# Mutating a Minibinder Against a Vibrio cholerae GIN Domain-Containing Protein

The starting design was a 70-residue minibinder that lay strand against strand with a GIN domain-containing protein from Vibrio cholerae. All structures and binding effects described here were inferred by computation, and none was measured.

Target sequence, possibly one domain of the protein: MNGSLNHLILNGDQKVDVTELSAKYFEITVNGIAKASLTGQVAFFNASLNGLAELDAANLKSEDGRVEVNGAGIAKLNVSSELNARVNGSGSVEYLGTPVNLKTEVNGSGSITSVP

Starting design: MSEYTLKIGNWEVTVPIEEGDEVIKDDGKLVIYDRDGRIVLTIKARLDEEGNLTLEIDSVNQEISIRRLQ

The predicted pose of the binder on its target:
């Protein structure tokens, strides 16, 4: 049995390091002031950040990514095919890669930017 | 400083523990109490029939490592 970690919910004040992710689908919800670092590869990555959460998924190679930042958090992703990103508030999304399908929406003073 | 390691399916969760902490593990749930009796960490784990893992972690000021077992 090669079970995968498909869903991680972080609540409160914590720093979590997840390594060797290998899945078709992985979803993370980061609430409060938690910080997460993700390493591995997935086909579909779904992230929700609420509050002042920080997510470093630059080392998580994702084909398709979906991210929503609600509040002042910061998410960094690495996507190769598709990215759907939304920021509600003052937070930010940074993405590595050159997705051919990009959908972005910023509601507030935040940002969604491509980085090297 | 010492560590507690929780193994669930093919996954390992490592949490630092302090002297006087109490670790309670019961049926897919881990709770750590500090020396004053306050809860500082709760982990709820659920495996589906295919062995896919859902983790929910509630904590205060914790550093947690999660990795897949080989």
């Amino acid at each position: 049995m090669n079970g995968s970690l498909n869903h991680l919910i972080l609540n409160g004040d914590q720093k979590v390091d997840v390594t060797e992710l290998s899945a078709k689908y992985f979803e993370i919800t980061v609430n409060g002031i938690a910080k997460a670092s993700l390493t591995g590869q997935v086909a579909f990555f779904n992230a929700s950040l609420n509050g002042l959460a920080e997510l470093d998924a630059a080392n998580l190679k994702s084909e398709d990514g979906r991210v929503e930042v609600n509040g002042a958090g910061i998410a960094k992703l690495n996507v190769s095919s598709e990215l759907n990103a939304r920021v509600n508030g003052s937070g930010s999304v940074e993405y590595l890669g050159t997705p051919v399908n990009l959908k972005t929406e910023v509601n507030g003073s935040g940002s969604i930017t491509s980085v090297p | 400083m010492s560590e507690y390691t929780l193994k669930i399916g093919n996954w390992e969760v490592t949490v630092p523990i302090e002297e006087g902490d109490e670790v309670i593990k019961d049926d897919g749930k881990l709770v750590i109490y500090d020396r004053d009796g306050r809860i500082v960490l709760t982990i709820k784990a659920r495996l589906d029939e295919e062995g896919n893992l859902t983790l929910e972690i509630d904590s205060v000021n914790q550093e947690i490592s999660i990795r897949r077992l080989q």

The binder's strands 6 and 7 formed a ladder of backbone hydrogen bonds with the target from S4 to T19. Binder L53, L55, I57, I64 and I66, joined by W11 from strand 2, covered the target's hydrophobic L5, L8, L10, V16, V18 and L21. Among the polar contacts, binder E56 and D58 hydrogen-bonded to target N11.

Each round tested one mutation against the working design, the best version so far, and only predicted improvements were carried forward.

## Round 1: S59->A

Binder S59, in strand 6, made backbone hydrogen bonds with target N11 and D13 and also hydrogen-bonded to Q14. Replacing it with alanine was predicted to be helpful, and the mutation was kept.

A59 retained the backbone bonds and packed against target Q14. Binder I57 gained packing with Q14 but lost it with target L8, while binder N10 picked up target G3. A small nonpolar group may have fitted beside Q14 better than a hydroxyl, which must shed water to be buried.

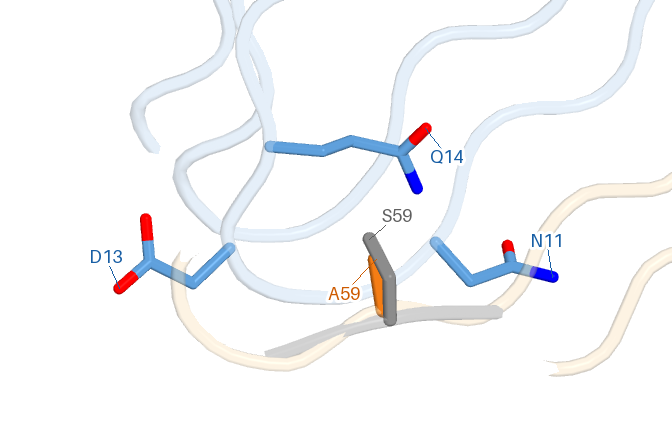
S59->A is shown with the old side chain in gray, the new one in orange, and target N11, D13 and Q14 in blue. Throughout, dashed lines are the polar contacts of just the one model drawn; a bond that most other predictions lack is treated as absent in the text.

## Round 2: V60->I

Binder V60, in strand 6, only grazed target D13. Isoleucine here was predicted to be harmless but no better. I60 remained just as marginal, suggesting that its extra carbon found little to cover, and binder N10 lost its packing with target G3.

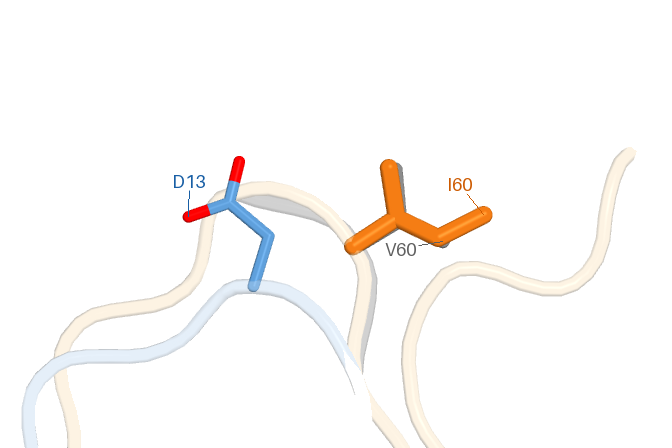
V60->I is shown beside target D13.

## Round 3: T5->I

Isoleucine replaced binder T5, a strand 1 residue with no lasting target contact. The predicted effect was neutral. The more hydrophobic side chain did not engage the target either.

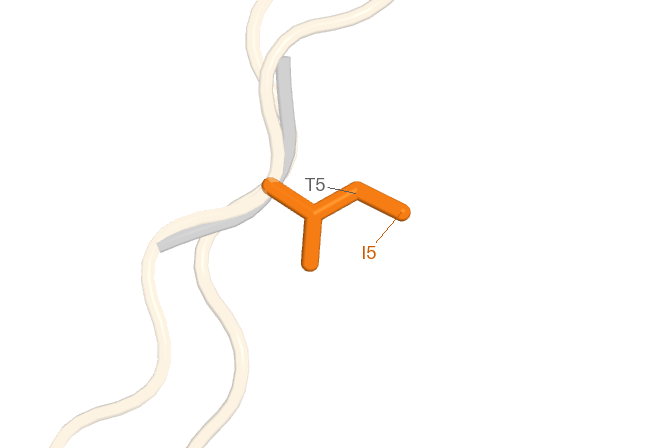
T5->I is shown with no target residue close enough to draw.

## Round 4: Q70->N

The binder's terminal Q70 had initially hydrogen-bonded to target E20, but held no stable contact in the working design. Shortening it to asparagine made little predicted difference. N70 brushed E20, and binder R68 gained a hydrogen bond to the E20 backbone, without evident benefit.

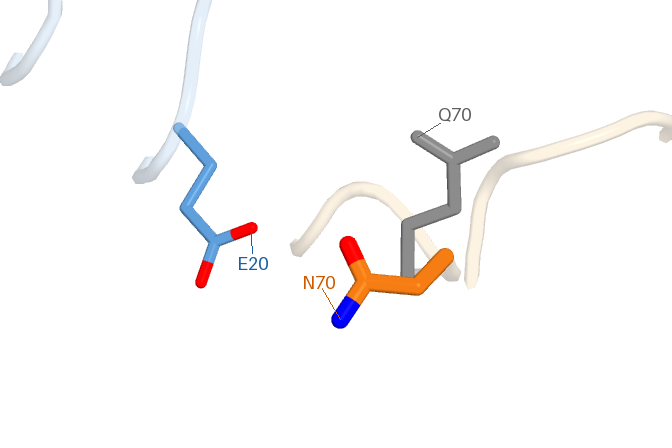
Q70->N is shown near target E20.

## Round 5: L6->W

Binder L6, in strand 1, had no persistent contact with the target. Tryptophan in its place was predicted to be helpful and joined A59 in the working design.

W6 made no persistent contact either, but binder W11 now packed against target S4, and binder N52 hydrogen-bonded to both the backbone and side chain of S4. The larger ring may have acted indirectly by adjusting the binder's own packing, although the contacts did not establish a mechanism.

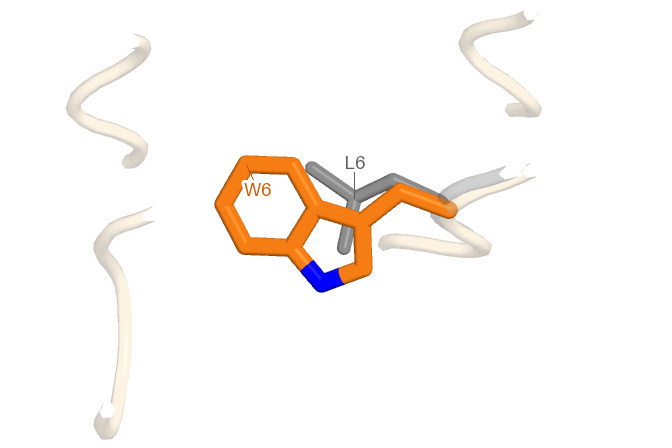
L6->W is shown without target residues, none being near enough.

## Round 6: R68->Y

Binder R68, in strand 7, hydrogen-bonded to the backbone of target S22. The mutation to tyrosine was predicted to be harmful, so arginine stayed.

Y68 lost that bond and only skimmed target G3, T19 and E20, although binder N52 gained a hydrogen bond to target N6. A rigid, neutral ring may have suited this spot near the acidic E20 less well than a flexible, positive side chain.

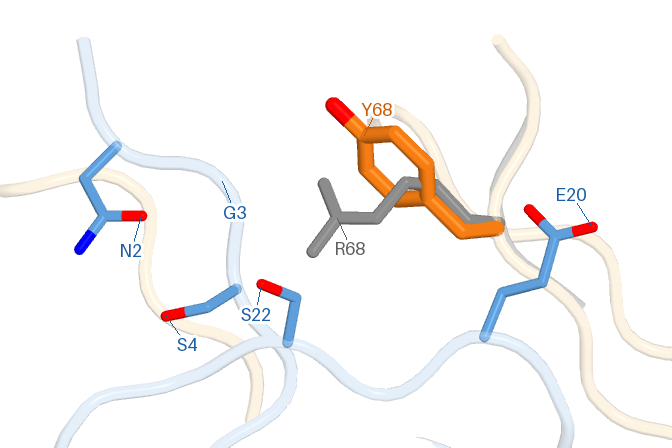
R68->Y is shown with target N2, G3, S4, E20 and S22.

## Round 7: K44->R

Binder K44, in strand 5, lacked a regular target partner. Exchanging it for arginine was predicted to be harmless, with no gain. R44 preserved the charge and likewise stayed out of the interface.

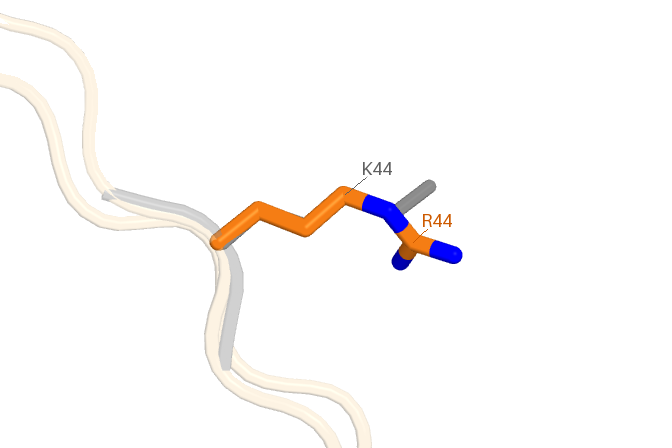
K44->R is shown with no target residue in drawing range.

## Round 8: Q70->N

Asparagine was tried again at the binder's terminus, now with W6 present and Q70 still unengaged. The prediction was again neutral. N70 formed no lasting contact, as might be expected of a mobile chain end.

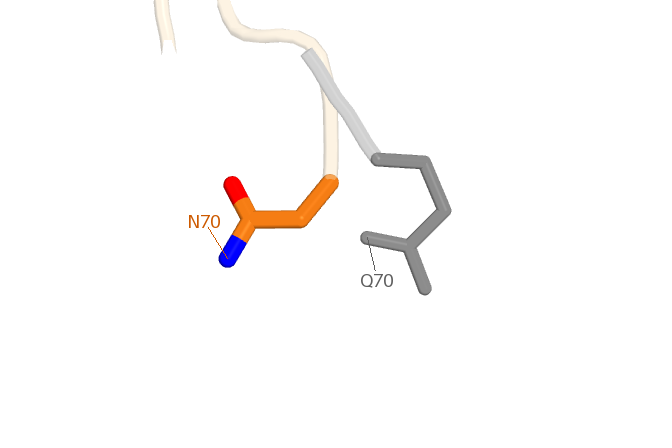
Q70->N is shown with no target residue near enough to include.

## Round 9: A59->V

Valine replaced binder A59, which packed against target Q14 and paired through its backbone with N11 and D13. This was predicted to be severely harmful, and alanine was retained.

The complex could no longer be modelled reliably, so no new contacts could be assigned. Since serine and alanine had both fitted, the branched valine probably crowded a tight site and disturbed the strand pairing.

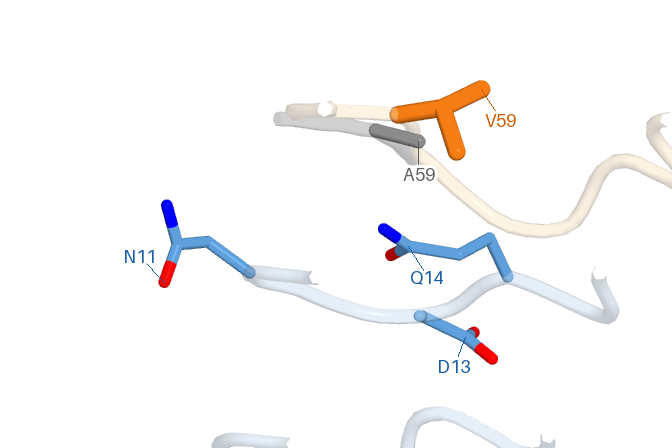
A59->V is shown with target N11, D13 and Q14.

## Round 10: L55->V

Binder L55, in strand 6, rested against target L5 and L8 and made backbone bonds with H7 and I9. Shortening it to valine was predicted to be harmful, and the mutation was dropped.

V55 kept the same partners, but binder W11 lost its packing with target S4, binder N52 its bond to the S4 backbone, and binder I57 a contact with target L8 that had reappeared. Valine likely filled the hydrophobic patch less completely, loosening its neighbours.

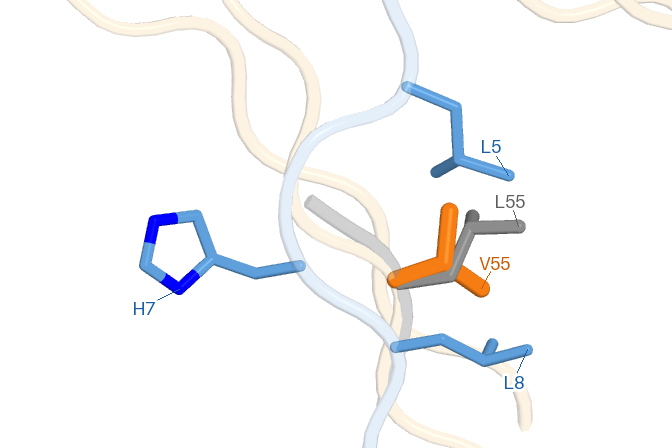
L55->V is shown with target L5, H7 and L8.

## Round 11: Q62->M

Binder Q62, in strand 7, paired with the backbone of target D13 and K15. Methionine left predicted binding essentially unchanged. M62 kept the same bonds, which did not involve the side chain.

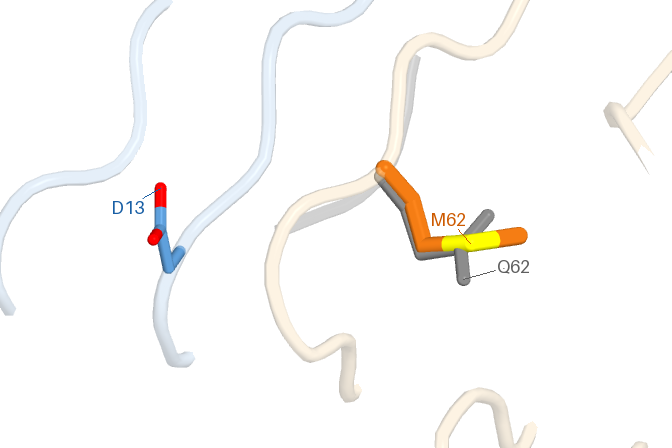
Q62->M is shown beside target D13.

## Round 12: E63->V

Binder E63, in strand 7, made only glancing contact with target K15. Valine was predicted to be harmless, though no improvement. V63 touched K15 just as lightly, suggesting that the opposite charges had contributed little.

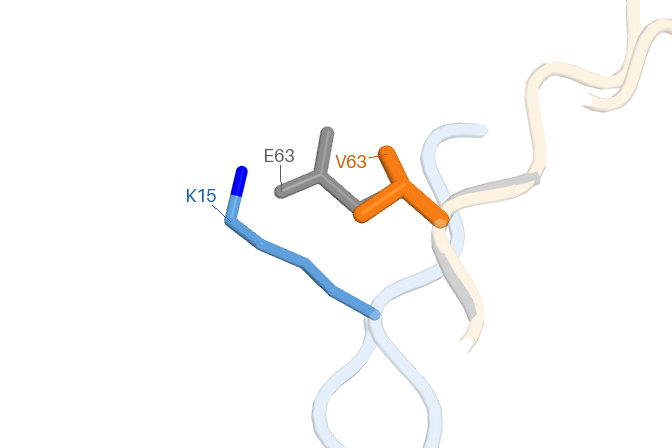
E63->V is shown beside target K15.

## Round 13: V60->I

Isoleucine was retried at binder V60, which still grazed target D13 in the design containing W6. Once more the predicted effect was neutral. I60 stayed peripheral, and a new hydrogen bond from binder N10 to the backbone of target N2 brought no clear advantage.

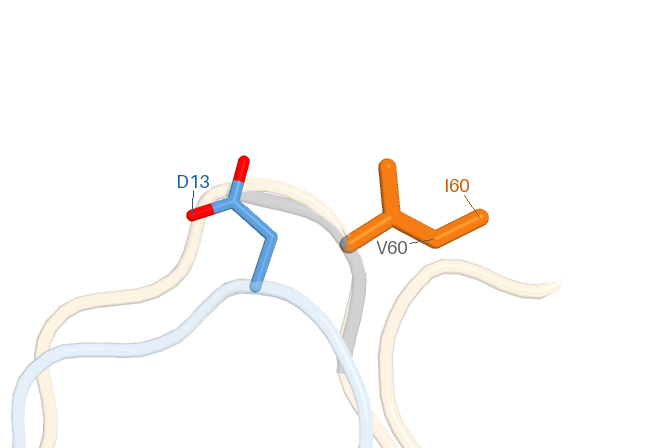
V60->I is shown next to target D13.

## Round 14: V15->A

Binder V15, in strand 2, made no sustained target contact. Trimming it to alanine was predicted to be neither helpful nor harmful. A15 was also unengaged, and the modelled binder apparently tolerated the lost bulk.

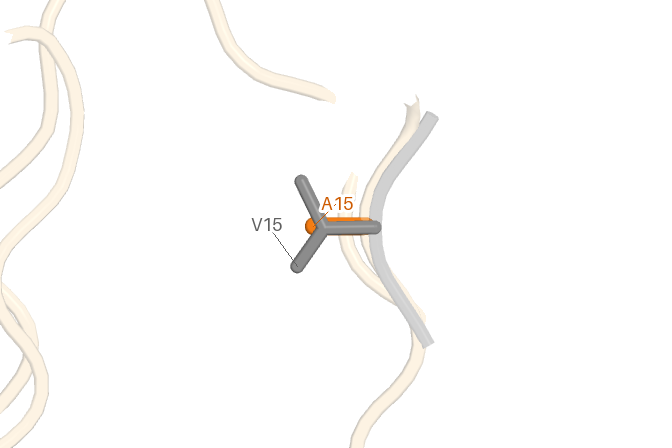
V15->A is shown with no target residue close enough to appear.

## Round 15: E63->K

Lysine reversed the charge of binder E63, at the fringe of target K15. Predicted binding stayed about level. K63 still only brushed K15, further evidence that charge mattered little here.

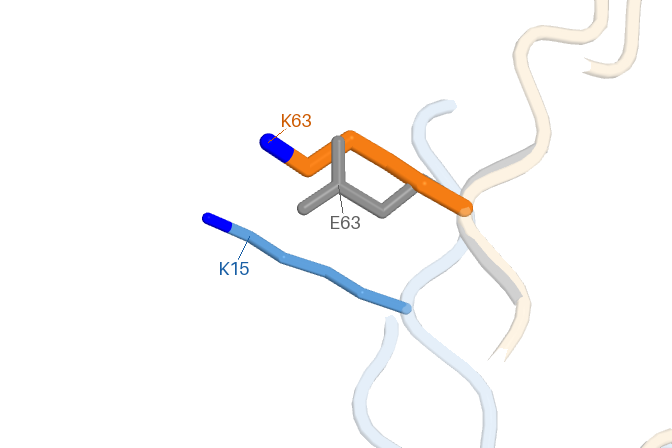
E63->K is shown next to target K15.

## Round 16: G51->A

Binder G51, in strand 6, lightly touched target G3 and S4. Alanine was predicted to be harmless but offered no benefit. A51 kept the same faint contacts, so its methyl group seemed to have room but little to pack against.

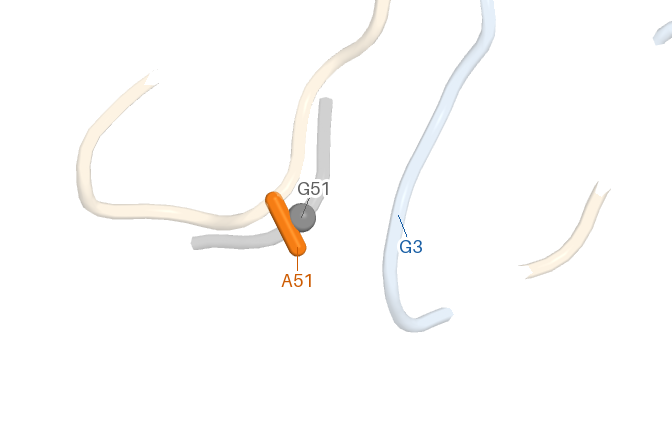
G51->A is shown beside target G3.

## Round 17: I57->L

Binder I57, in strand 6, packed against target L8, L10 and Q14, while its backbone bonded to I9, N11 and Q14. The switch to leucine was neutral in the prediction, and isoleucine stayed.

L57 kept the hydrogen bonds but packed only against L10. Binder I64 and R68 gained packing with target Q14 and E20, respectively, which may have offset the losses.

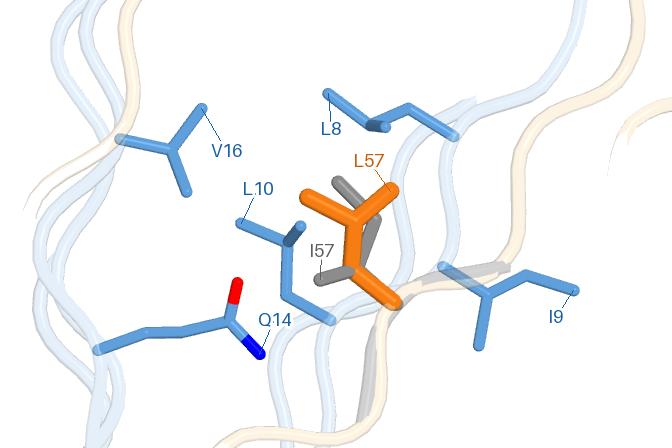
I57->L is shown with target L8, I9, L10, Q14 and V16.

## Round 18: R68->K

Lysine replaced binder R68, the hydrogen-bond partner of the target S22 backbone. It was predicted to be harmless but no better, and was not kept.

K68 lost the bond and merely skirted target N2, G3, T19 and E20. Losing that bond therefore seemed insufficient to explain the tyrosine result, and the charge or flexibility shared by lysine and arginine probably mattered more.

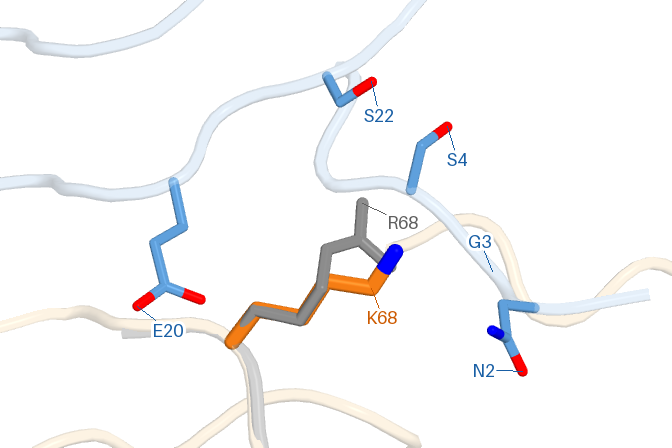
R68->K is shown with target N2, G3, S4, E20 and S22.

## The Final Design: L6->W/S59->A

The best design carried L6->W/S59->A, which together were predicted to be a large improvement on the start.

Final sequence: MSEYTWKIGNWEVTVPIEEGDEVIKDDGKLVIYDRDGRIVLTIKARLDEEGNLTLEIDAVNQEISIRRLQ

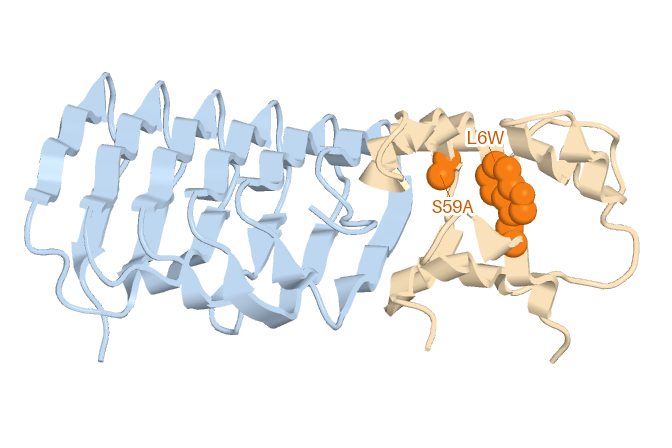
The whole final complex is shown with the target in pale blue, the binder in pale orange, and the side chains from L6->W/S59->A as orange spheres.

## What the Predictions Favored

The predictions favored a binder whose strands 6 and 7 paired with the target backbone from S4 to T19. Hydrophobic side chains at binder positions 11, 53, 55, 57, 64 and 66 covered the target's leucines and valines, while binder N52 bonded to target S4, and binder E56 and D58 to target N11. Of these positions, only 55 and 57 were varied: leucine was preferred to valine at 55, and either isoleucine or leucine served at 57.

Elsewhere in the binder, the predictions favored a small alanine at 59, tryptophan over leucine at 6 despite its lack of direct contact, and a flexible, positive side chain at 68. The mutations tried at binder positions 5, 15, 44, 51, 60, 62, 63 and 70 made little difference. The changes to avoid were tyrosine at 68, a shorter side chain at 55 and, above all, the branched bulk of valine at 59.